# Questions and answers on a minibinder for a DUF4174 domain from Kordia

The target is a DUF4174 domain-containing protein from Kordia; the sequence shown may be one domain of it. The binder is a minibinder of 66 residues. None of the structures or binding outcomes described here has been measured; all of them are computed.

Target sequence: MRITLFIISIIYCLNINAQDLKKHRWEHRILIVKMPSVNSKEAQAQLKEINMSQEGMIERKLVLYTIIEDDFIFMNYENCQLNNKGKVSKKIKKILNSKDDFEILLIGLDGGIKLQQNTVLTKKALFNKIDAMPMRSNELRRKQQKN

Starting binder sequence: SEELEKLEAELMRLLMMFQNQLKQIKEEMSQIEDEEEFEEALKRDGYVIQFYQFMISDGMEEIAKQ

A model of the two together, with the target as the first chain:
Amino acid sequence: MRITLFIISIIYCLNINAQDLKKHRWEHRILIVKMPSVNSKEAQAQLKEINMSQEGMIERKLVLYTIIEDDFIFMNYENCQLNNKGKVSKKIKKILNSKDDFEILLIGLDGGIKLQQNTVLTKKALFNKIDAMPMRSNELRRKQQKN
Amino acid sequence: SEELEKLEAELMRLLMMFQNQLKQIKEEMSQIEDEEEFEEALKRDGYVIQFYQFMISDGMEEIAKQ
Repeated sequence: MRITLFIISIIYCLNINAQDLKKHRWEHRILIVKMPSVNSKEAQAQLKEINMSQEGMIERKLVLYTIIEDDFIFMNYENCQLNNKGKVSKKIKKILNSKDDFEILLIGLDGGIKLQQNTVLTKKALFNKIDAMPMRSNELRRKQQKN
Repeated sequence: SEELEKLEAELMRLLMMFQNQLKQIKEEMSQIEDEEEFEEALKRDGYVIQFYQFMISDGMEEIAKQ
């Protein structure tokens, strides 16, 4: 139906973006937080762990996606003009477990899944996990030499 | 004290970012005249508003603890 396709195109023109993580390859580490609602216990606990952690997130090249059902919110802590919202991609929906209402996914610079769990990930555990990665060790060594 | 000043500046920048995002969403919704379209937008963007409201509230609580 041509009219239906036109209406769908108009909806996309209302600034609804399809989630595409390829742009982050070799640029960002990605933290994905799936939640049933903002008000859920696990959601609020997880958001508190990463809220007010902007320096640590930027230093580790972390960006955040929060996902509720089919919708995401994207946050870039270094450049907030890149923040947006949109629809979760089919690929990400397949990676997430449909049986879990709350879920954490950590994707490294290489695009590989480094952690996937259905419990709250503390800021300390998140940063320790990243700081143990080979590419992160090189980043830290380079900063110490630049001094 | 220098470390505390950096933290407060970081928190203030973050809170301004959240407030700007929330303002933009409210402005976009205020432009919707059709009642059915407004209800659909409210369902779609309600959680986004809740998200930014929570992040702002939590951030203000952290500043108050300083």

The site combines a target helix, running through Gln44, Leu47, Lys48, Asn51 and Gln54, with strands that carry Thr66, Ile68, Asp71, Ile73 and Met75. Tyr77 and Cys80 lie at one edge. It is a greasy patch with charged and polar residues around it.

The starting binder meets this site with two helices. On helix 1, Leu11 and Leu14 rest against target Met52, Met17 against Cys80, and Phe18 against Met75. On helix 2, Tyr47, Phe51, Phe54 and Met55 cover the greasy patch, while Asp58 and Glu61 form salt bridges with target Lys48. This design is the first reference. Each variant is compared with the reference of the moment and replaces it only if predicted to bind better.

## 1. L11Y + R44F + D58E

What's the effect of L11Y + R44F + D58E on binding to the target?

Prediction: Negative. The variant ranks worse, and the reference stays.

In the reference, Leu11 packs against target Met52, Arg44 has no lasting contact, and Asp58 pairs with Lys48 and hydrogen-bonds to Asn51. The model cannot place the three new side chains reliably, so the contacts don't say which mutation hurts. D58E keeps the negative charge, so loss of charge there is not the explanation.

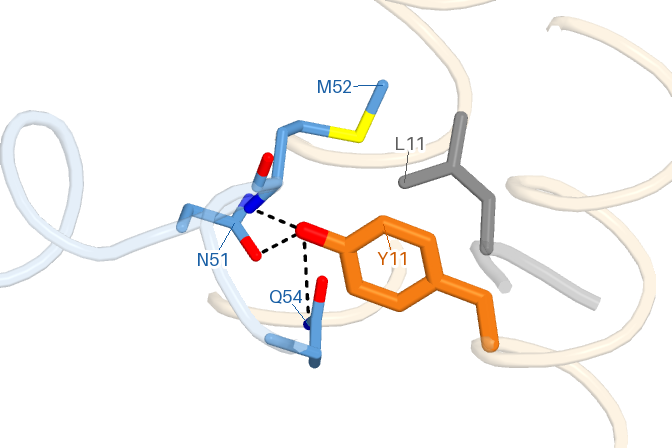
Close-up of L11Y, old side chain gray, new one orange, and target residues Asn51, Met52 and Gln54 blue. The close-ups each come from a single predicted structure, whose polar contacts are dashed; only those that persist from model to model count as bonds in the text.

## 2. V48D + F51W + D58P

Does V48D + F51W + D58P strengthen how the binder holds onto the target?

Prediction: No, binding gets weaker. The reference is unchanged.

Val48 packs on target Ile73, and Phe51 fills a pocket of Leu47, Thr66, Ile73 and Met75. In the variant the whole binder sits differently: Trp51 packs on and hydrogen-bonds to Glu55, while Asp48 and Pro58 hold nothing steadily. Asp58's contacts with Lys48 and Asn51 are gone. One likely factor is the charge V48D brings to a greasy position, though the three mutations can't be separated.

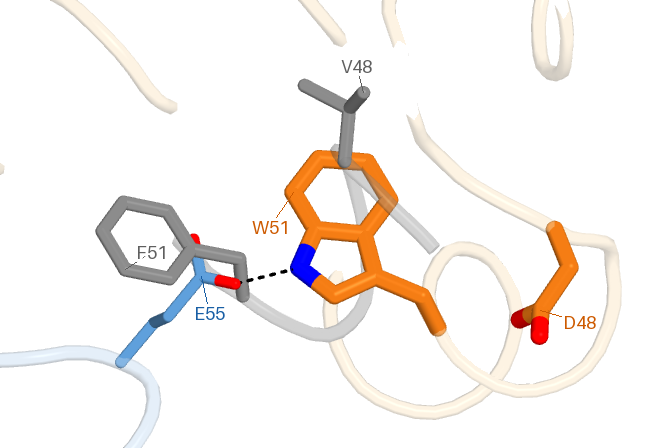
Close-up of F51W and V48D near target Glu55, with the old binder laid onto the new pose.

## 3. F18S + M55N

What happens to binding of the target when the binder carries F18S + M55N?

Prediction: Binding probably deteriorates, and by a large margin. The reference holds.

Phe18, on helix 1, packs on target Met75. Met55, on helix 2, packs on Leu47 and Asn51, and its backbone hydrogen-bonds to Asn51. Neither replacement gets a dependable position in the model. Both mutations swap a large greasy side chain for a small polar one, which probably costs hydrophobic contact; the share of each is unknown.

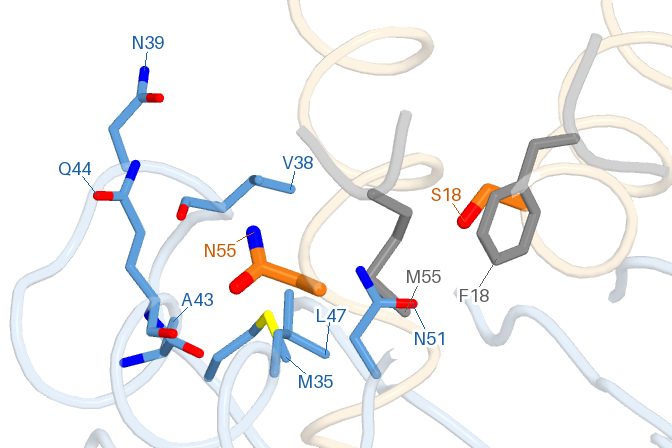
Close-up of M55N and F18S laid onto the earlier pose, with target Met35, Val38, Asn39, Ala43, Gln44, Leu47 and Asn51.

## 4. L14N + F54Q

Is there any binding benefit from L14N + F54Q?

Prediction: None. It's a serious liability, far worse than the reference, which stays in place.

Leu14 packs on target Met52, Gln54 and Tyr77; Phe54 lies over Gln44, Leu47 and Lys48. The new contacts can't be read with any confidence. Both mutations trade a greasy side chain for a polar one, so lost hydrophobic packing is a reasonable inference, but this variant alone can't say at which position.

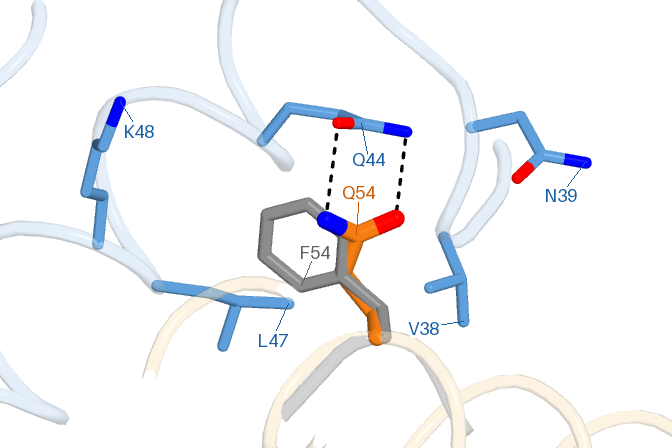
Close-up of F54Q with target Val38, Asn39, Gln44, Leu47 and Lys48.

## 5. R44W + F54N + D58Y

What's the effect of R44W + F54N + D58Y on binding to the target?

Prediction: Negative, and strongly so. The reference does not change.

Arg44 has no steady partner to lose. Phe54 does, in Gln44, Leu47 and Lys48, and so does Asp58, with its salt bridge to Lys48 and hydrogen bond to Asn51. The model leaves the new side chains unresolved. F54N removes an aromatic ring and D58Y removes a charge that suits Lys48; either could contribute.

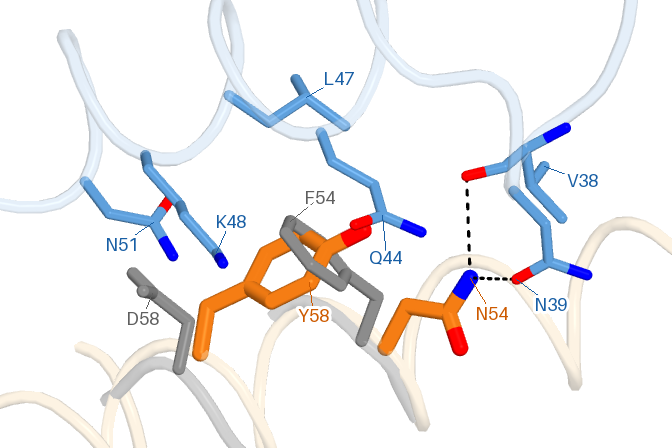
Close-up of F54N and D58Y with target Val38, Asn39, Gln44, Leu47, Lys48 and Asn51.

## 6. Y47K + Q50F + Y52K

Does Y47K + Q50F + Y52K strengthen how the binder holds onto the target?

Prediction: No, binding gets weaker, and the reference is kept.

Tyr47 packs on target Ile68, Asp71 and Ile73, Gln50 packs on Val38, and Tyr52 only grazes Ile73. The variant settles in a different placement, where Lys47 forms a salt bridge with Glu55 and Phe50 packs on that same residue. Lys52 finds no lasting partner. The new salt bridge evidently doesn't make up for the contacts given up on the strands.

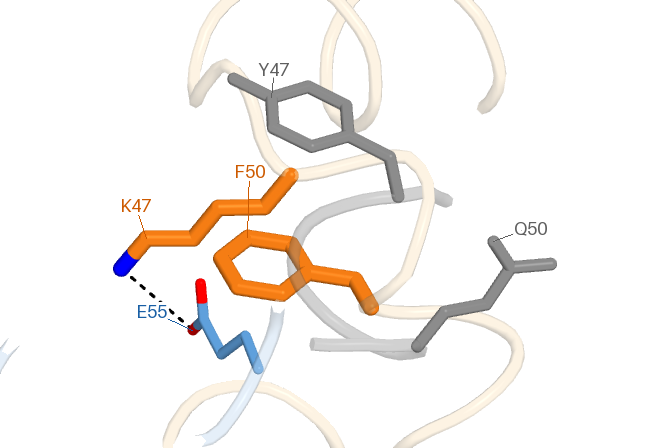
Close-up of Y47K and Q50F near target Glu55, with the old binder laid onto the new pose.

## 7. M17V + Q50N + E61W

What happens to binding of the target when the binder carries M17V + Q50N + E61W?

Prediction: Binding probably deteriorates. The reference remains the starting design.

Val17 still packs on target Cys80 and Asn50 still packs on Val38, as Met17 and Gln50 do. Trp61, however, has no steady contact, whereas Glu61 forms a salt bridge with Lys48. Elsewhere, Asp45 gains a salt bridge with Lys85, and Glu10 loses contacts with Gln54 and Glu55. Losing the charge pair at 61 is a plausible cost, not an isolated one.

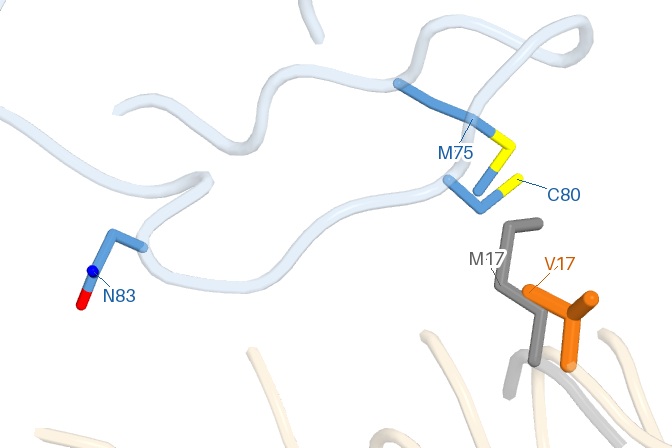
Close-up of M17V with target Met75, Cys80 and Asn83.

## 8. E10D + L14N

Is there any binding benefit from E10D + L14N?

Prediction: Yes, a predicted benefit. This variant becomes the new reference.

Glu10 hydrogen-bonds to target Gln54 and Glu55 but also puts its negative charge close to that of Glu55. Asp10 touches both only lightly. Asn14 keeps Leu14's packing on Met52 and drops Gln54 and Tyr77, while Asp45 gains a salt bridge with Lys85. Less repulsion near Glu55 may help. L14N also appears in variant 4, which does far worse, so F54Q is the likelier culprit there.

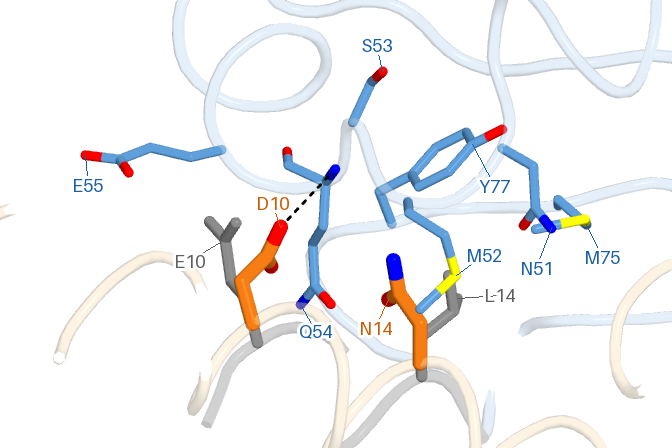
Close-up of L14N and E10D with target Asn51, Met52, Ser53, Gln54, Glu55, Met75 and Tyr77.

## 9. M55Y + G59H

What's the effect of M55Y + G59H on binding to the target?

Prediction: Negative, by a wide margin. The reference from variant 8 stays.

Met55 packs on target Leu47 and Asn51; Gly59 just brushes Asn51 and Met52. Tyr55 keeps Asn51 and hydrogen-bonds to Gln54 but loses Leu47, and His59 makes only slight contact with Gln54. The binder shifts, and Leu11, Asn14 and Glu61 lose their contacts with Met52 and Lys48. Bulkier side chains at 55 and 59 may force that shift.

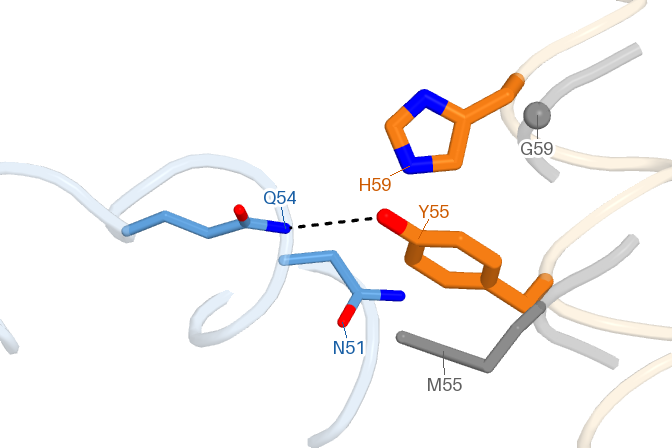
Close-up of M55Y and G59H with target Asn51 and Gln54, the old binder laid onto the new pose.

## 10. N14W + F51T + F54T

Does N14W + F51T + F54T strengthen how the binder holds onto the target?

Prediction: No, binding gets much weaker. The reference stands.

Asn14 packs on target Met52. Phe51 fills the pocket of Leu47, Thr66, Ile73 and Met75, and Phe54 covers Val38, Gln44, Leu47 and Lys48. The model offers no reliable contacts for the replacements. Two aromatic rings give way to small threonines, so lost packing is the natural suspect, although N14W may add to the harm.

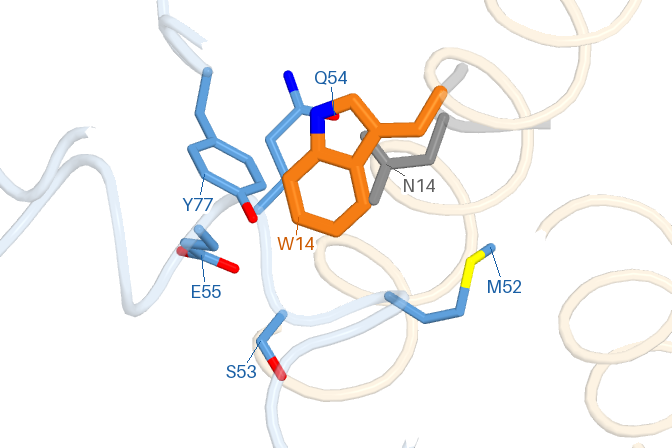
Close-up of N14W laid onto the earlier pose, with target Met52, Ser53, Gln54, Glu55 and Tyr77.

## 11. Y47N + G59T

What happens to binding of the target when the binder carries Y47N + G59T?

Prediction: Binding probably improves. This variant is the new reference.

Tyr47 packs on target Ile68, Asp71 and Ile73 and hydrogen-bonds to the backbone of Phe72. Asn47 still packs on Ile68 and now hydrogen-bonds to its backbone, and to Glu69 and Asp71. Thr59 hydrogen-bonds to Asn51, where Gly59 has only a faint touch. The binder shifts a little, and Asn14 leaves Met52. Small polar side chains seem to suit these polar neighbors, but the two mutations share the credit.

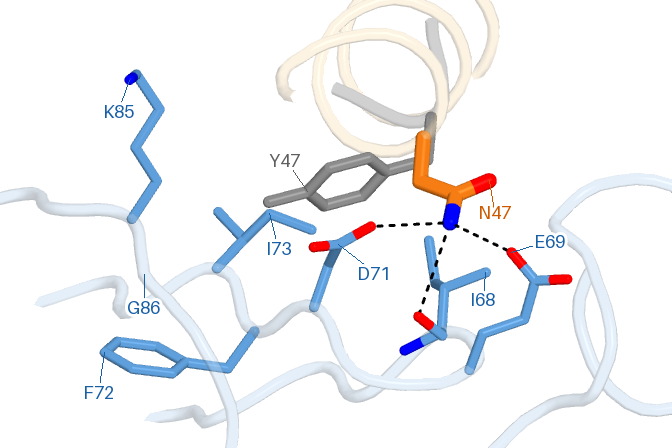
Close-up of Y47N with target Ile68, Glu69, Asp71, Phe72, Ile73, Lys85 and Gly86.

## 12. L7Y + F51N

Is there any binding benefit from L7Y + F51N?

Prediction: None. It's a marked liability, and the reference is retained.

Position 7 makes slight contact with target Met52 before and after. Position 51 changes more: Phe51 packs on Leu47, Thr66, Ile73 and Met75, while Asn51 packs on Val38 and Ile73 and hydrogen-bonds to Thr66. Met55 picks up Met75. The hydrogen bond probably doesn't repay the lost greasy surface.

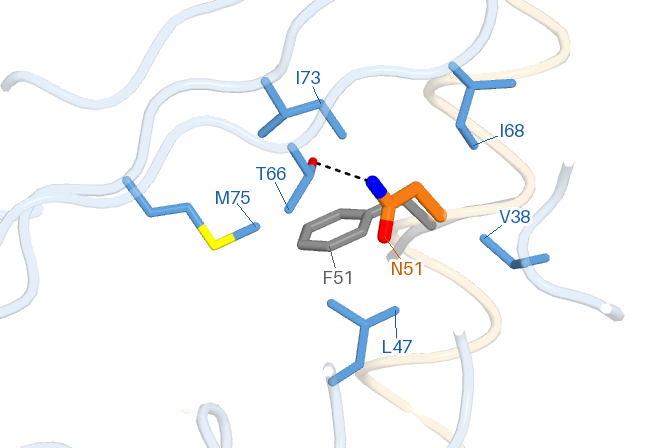
Close-up of F51N with target Val38, Leu47, Thr66, Ile68, Ile73 and Met75.

## 13. N14H + M55S + D58W

What's the effect of N14H + M55S + D58W on binding to the target?

Prediction: Negative, and heavily so. The reference is untouched.

In the current reference, Asn14 hydrogen-bonds to target Asn51. His14 keeps a bond to that residue's backbone, adds one to Gln54 and packs on Tyr77. Trp58 packs on Lys48, Asn51 and Met52 but loses Asp58's salt bridge. Ser55 barely reaches Asn51 and misses Leu47, and Thr59 loses its hydrogen bond. The shrunken greasy contact at 55 is a likely cost, though not a proven one.

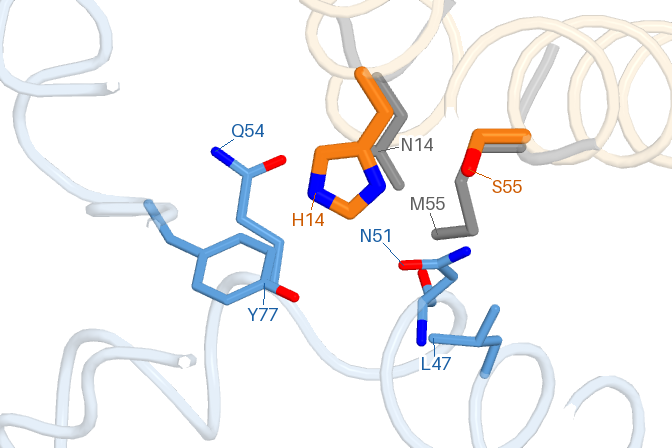
Close-up of N14H and M55S with target Leu47, Asn51, Gln54 and Tyr77.

## 14. N14E + V48I + F54Y

Does N14E + V48I + F54Y strengthen how the binder holds onto the target?

Prediction: No, binding gets weaker. The reference carries on.

Glu14 trades the hydrogen bonds with target Asn51 for one to the backbone of Met52, plus packing there. Ile48 keeps Val48's contacts with Ile73 and Lys85. Tyr54 keeps Val38, Gln44 and Leu47 but not Lys48. These changes are modest and don't clearly explain the result; a possible factor is the extra negative charge at 14.

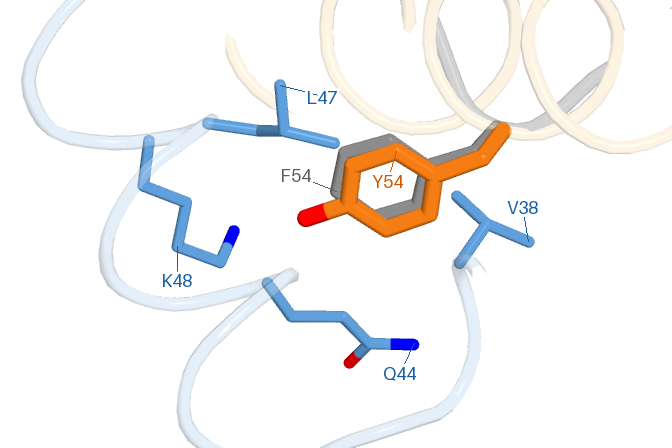
Close-up of F54Y with target Val38, Gln44, Leu47 and Lys48, the old binder laid onto the new pose.

## 15. M17P + T59D

What happens to binding of the target when the binder carries M17P + T59D?

Prediction: Binding probably deteriorates sharply. The reference does not move.

The listed contacts survive: Pro17 still packs on target Cys80, and Asp59 still hydrogen-bonds to Asn51. They therefore don't account for the large loss. Position 17 lies within helix 1, and proline generally disrupts helices, which is a plausible reason, though T59D can't be cleared.

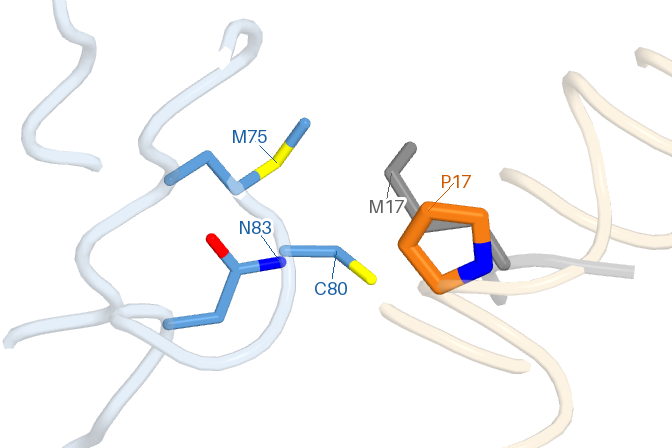
Close-up of M17P with target Met75, Cys80 and Asn83.

## 16. D45S + F51Y

Is there any binding benefit from D45S + F51Y?

Prediction: No benefit, no harm. The variant ranks level with the reference, which is kept.

Ser45 barely touches target Lys85, so Asp45's salt bridge is lost, but Arg44 gains one with Asp71. Tyr51 packs on the same four residues as Phe51: Leu47, Thr66, Ile73 and Met75. Phe54 loses Val38. A retained aromatic ring at 51 and one salt bridge replacing another fit the even result.

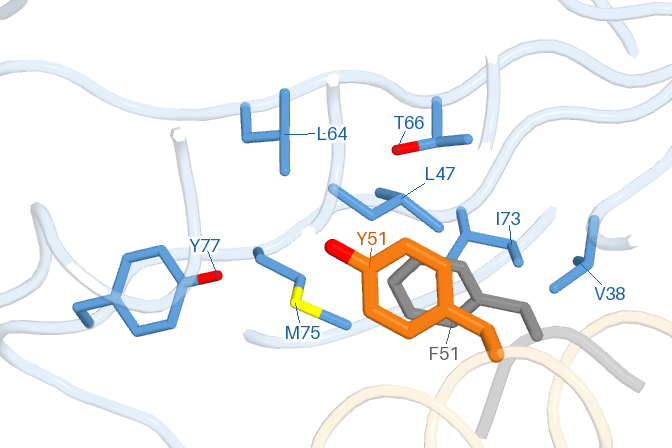
Close-up of F51Y with target Val38, Leu47, Leu64, Thr66, Ile73, Met75 and Tyr77.

## 17. F51I + T59Y

What's the effect of F51I + T59Y on binding to the target?

Prediction: Negative, with a large loss. The reference remains.

Ile51 packs on target Val38, Ile68 and Ile73 but misses Leu47, Thr66 and Met75, which Phe51 reaches. Tyr59 packs on Asn51 in place of Thr59's hydrogen bond. Ile51 is greasy but has no ring, so greasiness alone may not be enough at 51; T59Y may also play a part.

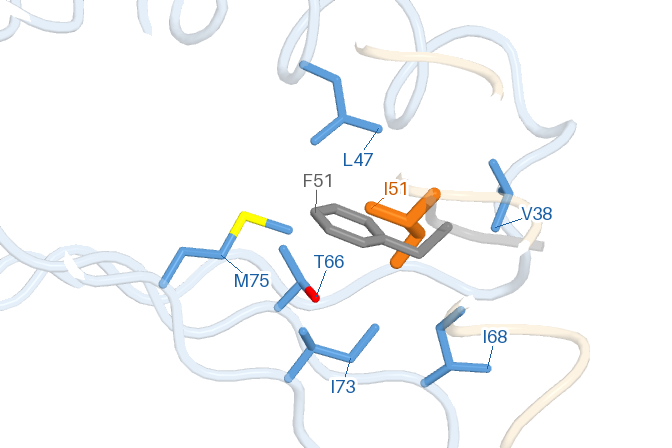
Close-up of F51I with target Val38, Leu47, Thr66, Ile68, Ile73 and Met75.

## 18. L11F + F51E

Does L11F + F51E strengthen how the binder holds onto the target?

Prediction: No, binding gets far weaker. The reference is still variant 11.

Leu11 packs on target Met52, and Phe51 sits among Leu47, Thr66, Ile73 and Met75. The model gives no trustworthy contacts for either new side chain. F51E would set a negative charge among mostly greasy residues, a likely penalty, while the effect of L11F is unclear.

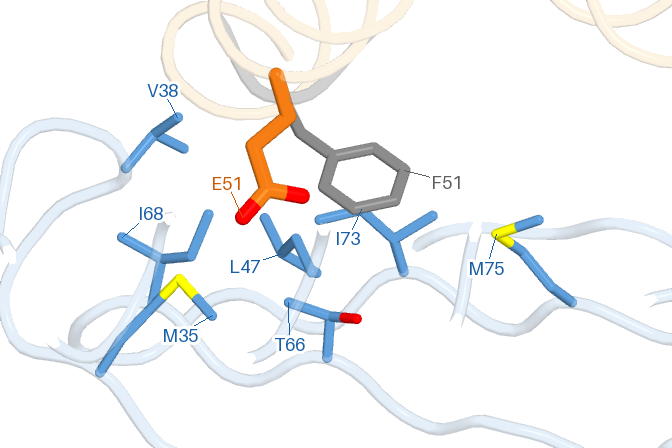
Close-up of F51E laid onto the earlier pose, with target Met35, Val38, Leu47, Thr66, Ile68, Ile73 and Met75.

## 19. M12A + F51H + D58M

What happens to binding of the target when the binder carries M12A + F51H + D58M?

Prediction: Binding probably improves. This variant takes over as the reference.

Position 12 has no steady target contact before or after. His51 keeps all of Phe51's packing, adds Val38 and hydrogen-bonds to Thr66. Met58 packs on Lys48, giving up Asp58's salt bridge and its bond to Asn51. On helix 1, Arg13 and Met16 gain Cys80, and Met17's backbone hydrogen-bonds to Asn83. An aromatic ring that can also hydrogen-bond seems to suit position 51, but the gain belongs to the three mutations together.

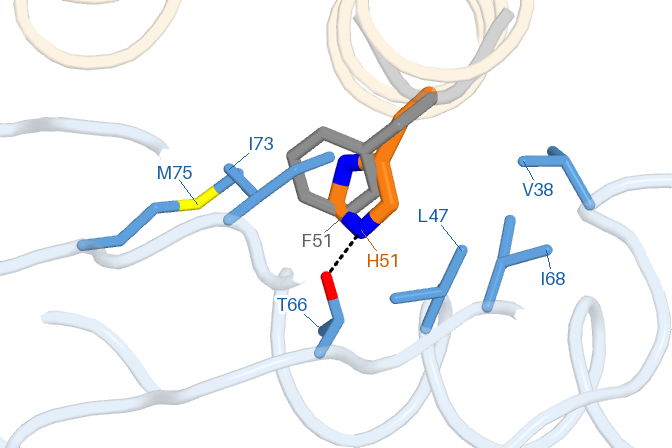
Close-up of F51H with target Val38, Leu47, Thr66, Ile68, Ile73 and Met75.

## The overall best

Variant 19 is the best design overall. It differs from the starting binder by E10D + M12A + L14N + Y47N + F51H + D58M + G59T and is predicted to bind far better.

Final binder sequence: SEELEKLEADLARNLMMFQNQLKQIKEEMSQIEDEEEFEEALKRDGNVIQHYQFMISMTMEEIAKQ

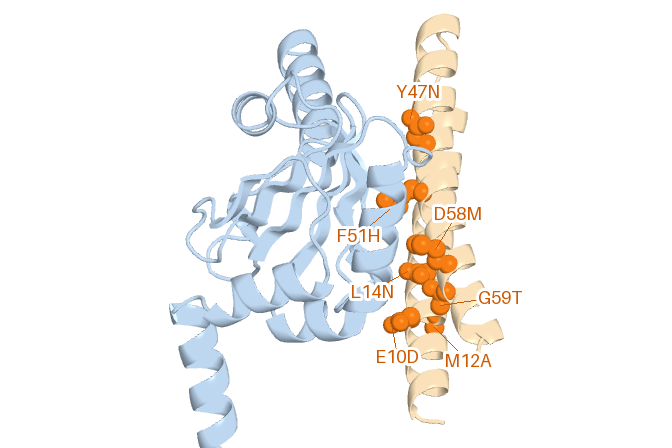
The whole final complex, target pale blue and binder pale orange, with side chains that differ from the start as orange spheres.

## What does this target want from a binder?

The predictions favor an aromatic side chain at binder position 51, facing target Leu47, Thr66, Ile73 and Met75. Phe, Tyr and His all appear in the stronger designs, and His adds a hydrogen bond to Thr66. Variants with Thr, Asn, Ile or Glu there rank far worse, and the one with Trp ranks worse, always alongside other mutations.

Next to it, Phe54 and Met55 look worth keeping. Every variant that changes either one loses ground, though never as the only mutation. On helix 1, Phe18 and Met17 also look best left greasy, on thinner evidence, and proline at 17 is best avoided.

Around the greasy patch, small polar side chains do well: Asn14 and Thr59 by target Asn51, and Asn47 by Ile68. Larger or charged replacements at 14 and 59 appear only in weaker variants, again in company. Position 58 is less clear, since Met58 is in the best design while Glu, Pro, Tyr and Trp are in weaker ones.

Charge should complement the target. In the final model, Asp45 and Glu28 pair with Lys85, and Lys43 pairs with Glu69. The Asp45 pairing may be replaceable, as variant 16 holds level without it. The predictions give reason to avoid charge in the greasy patch, and new contacts that come only by pulling the binder away from the strands.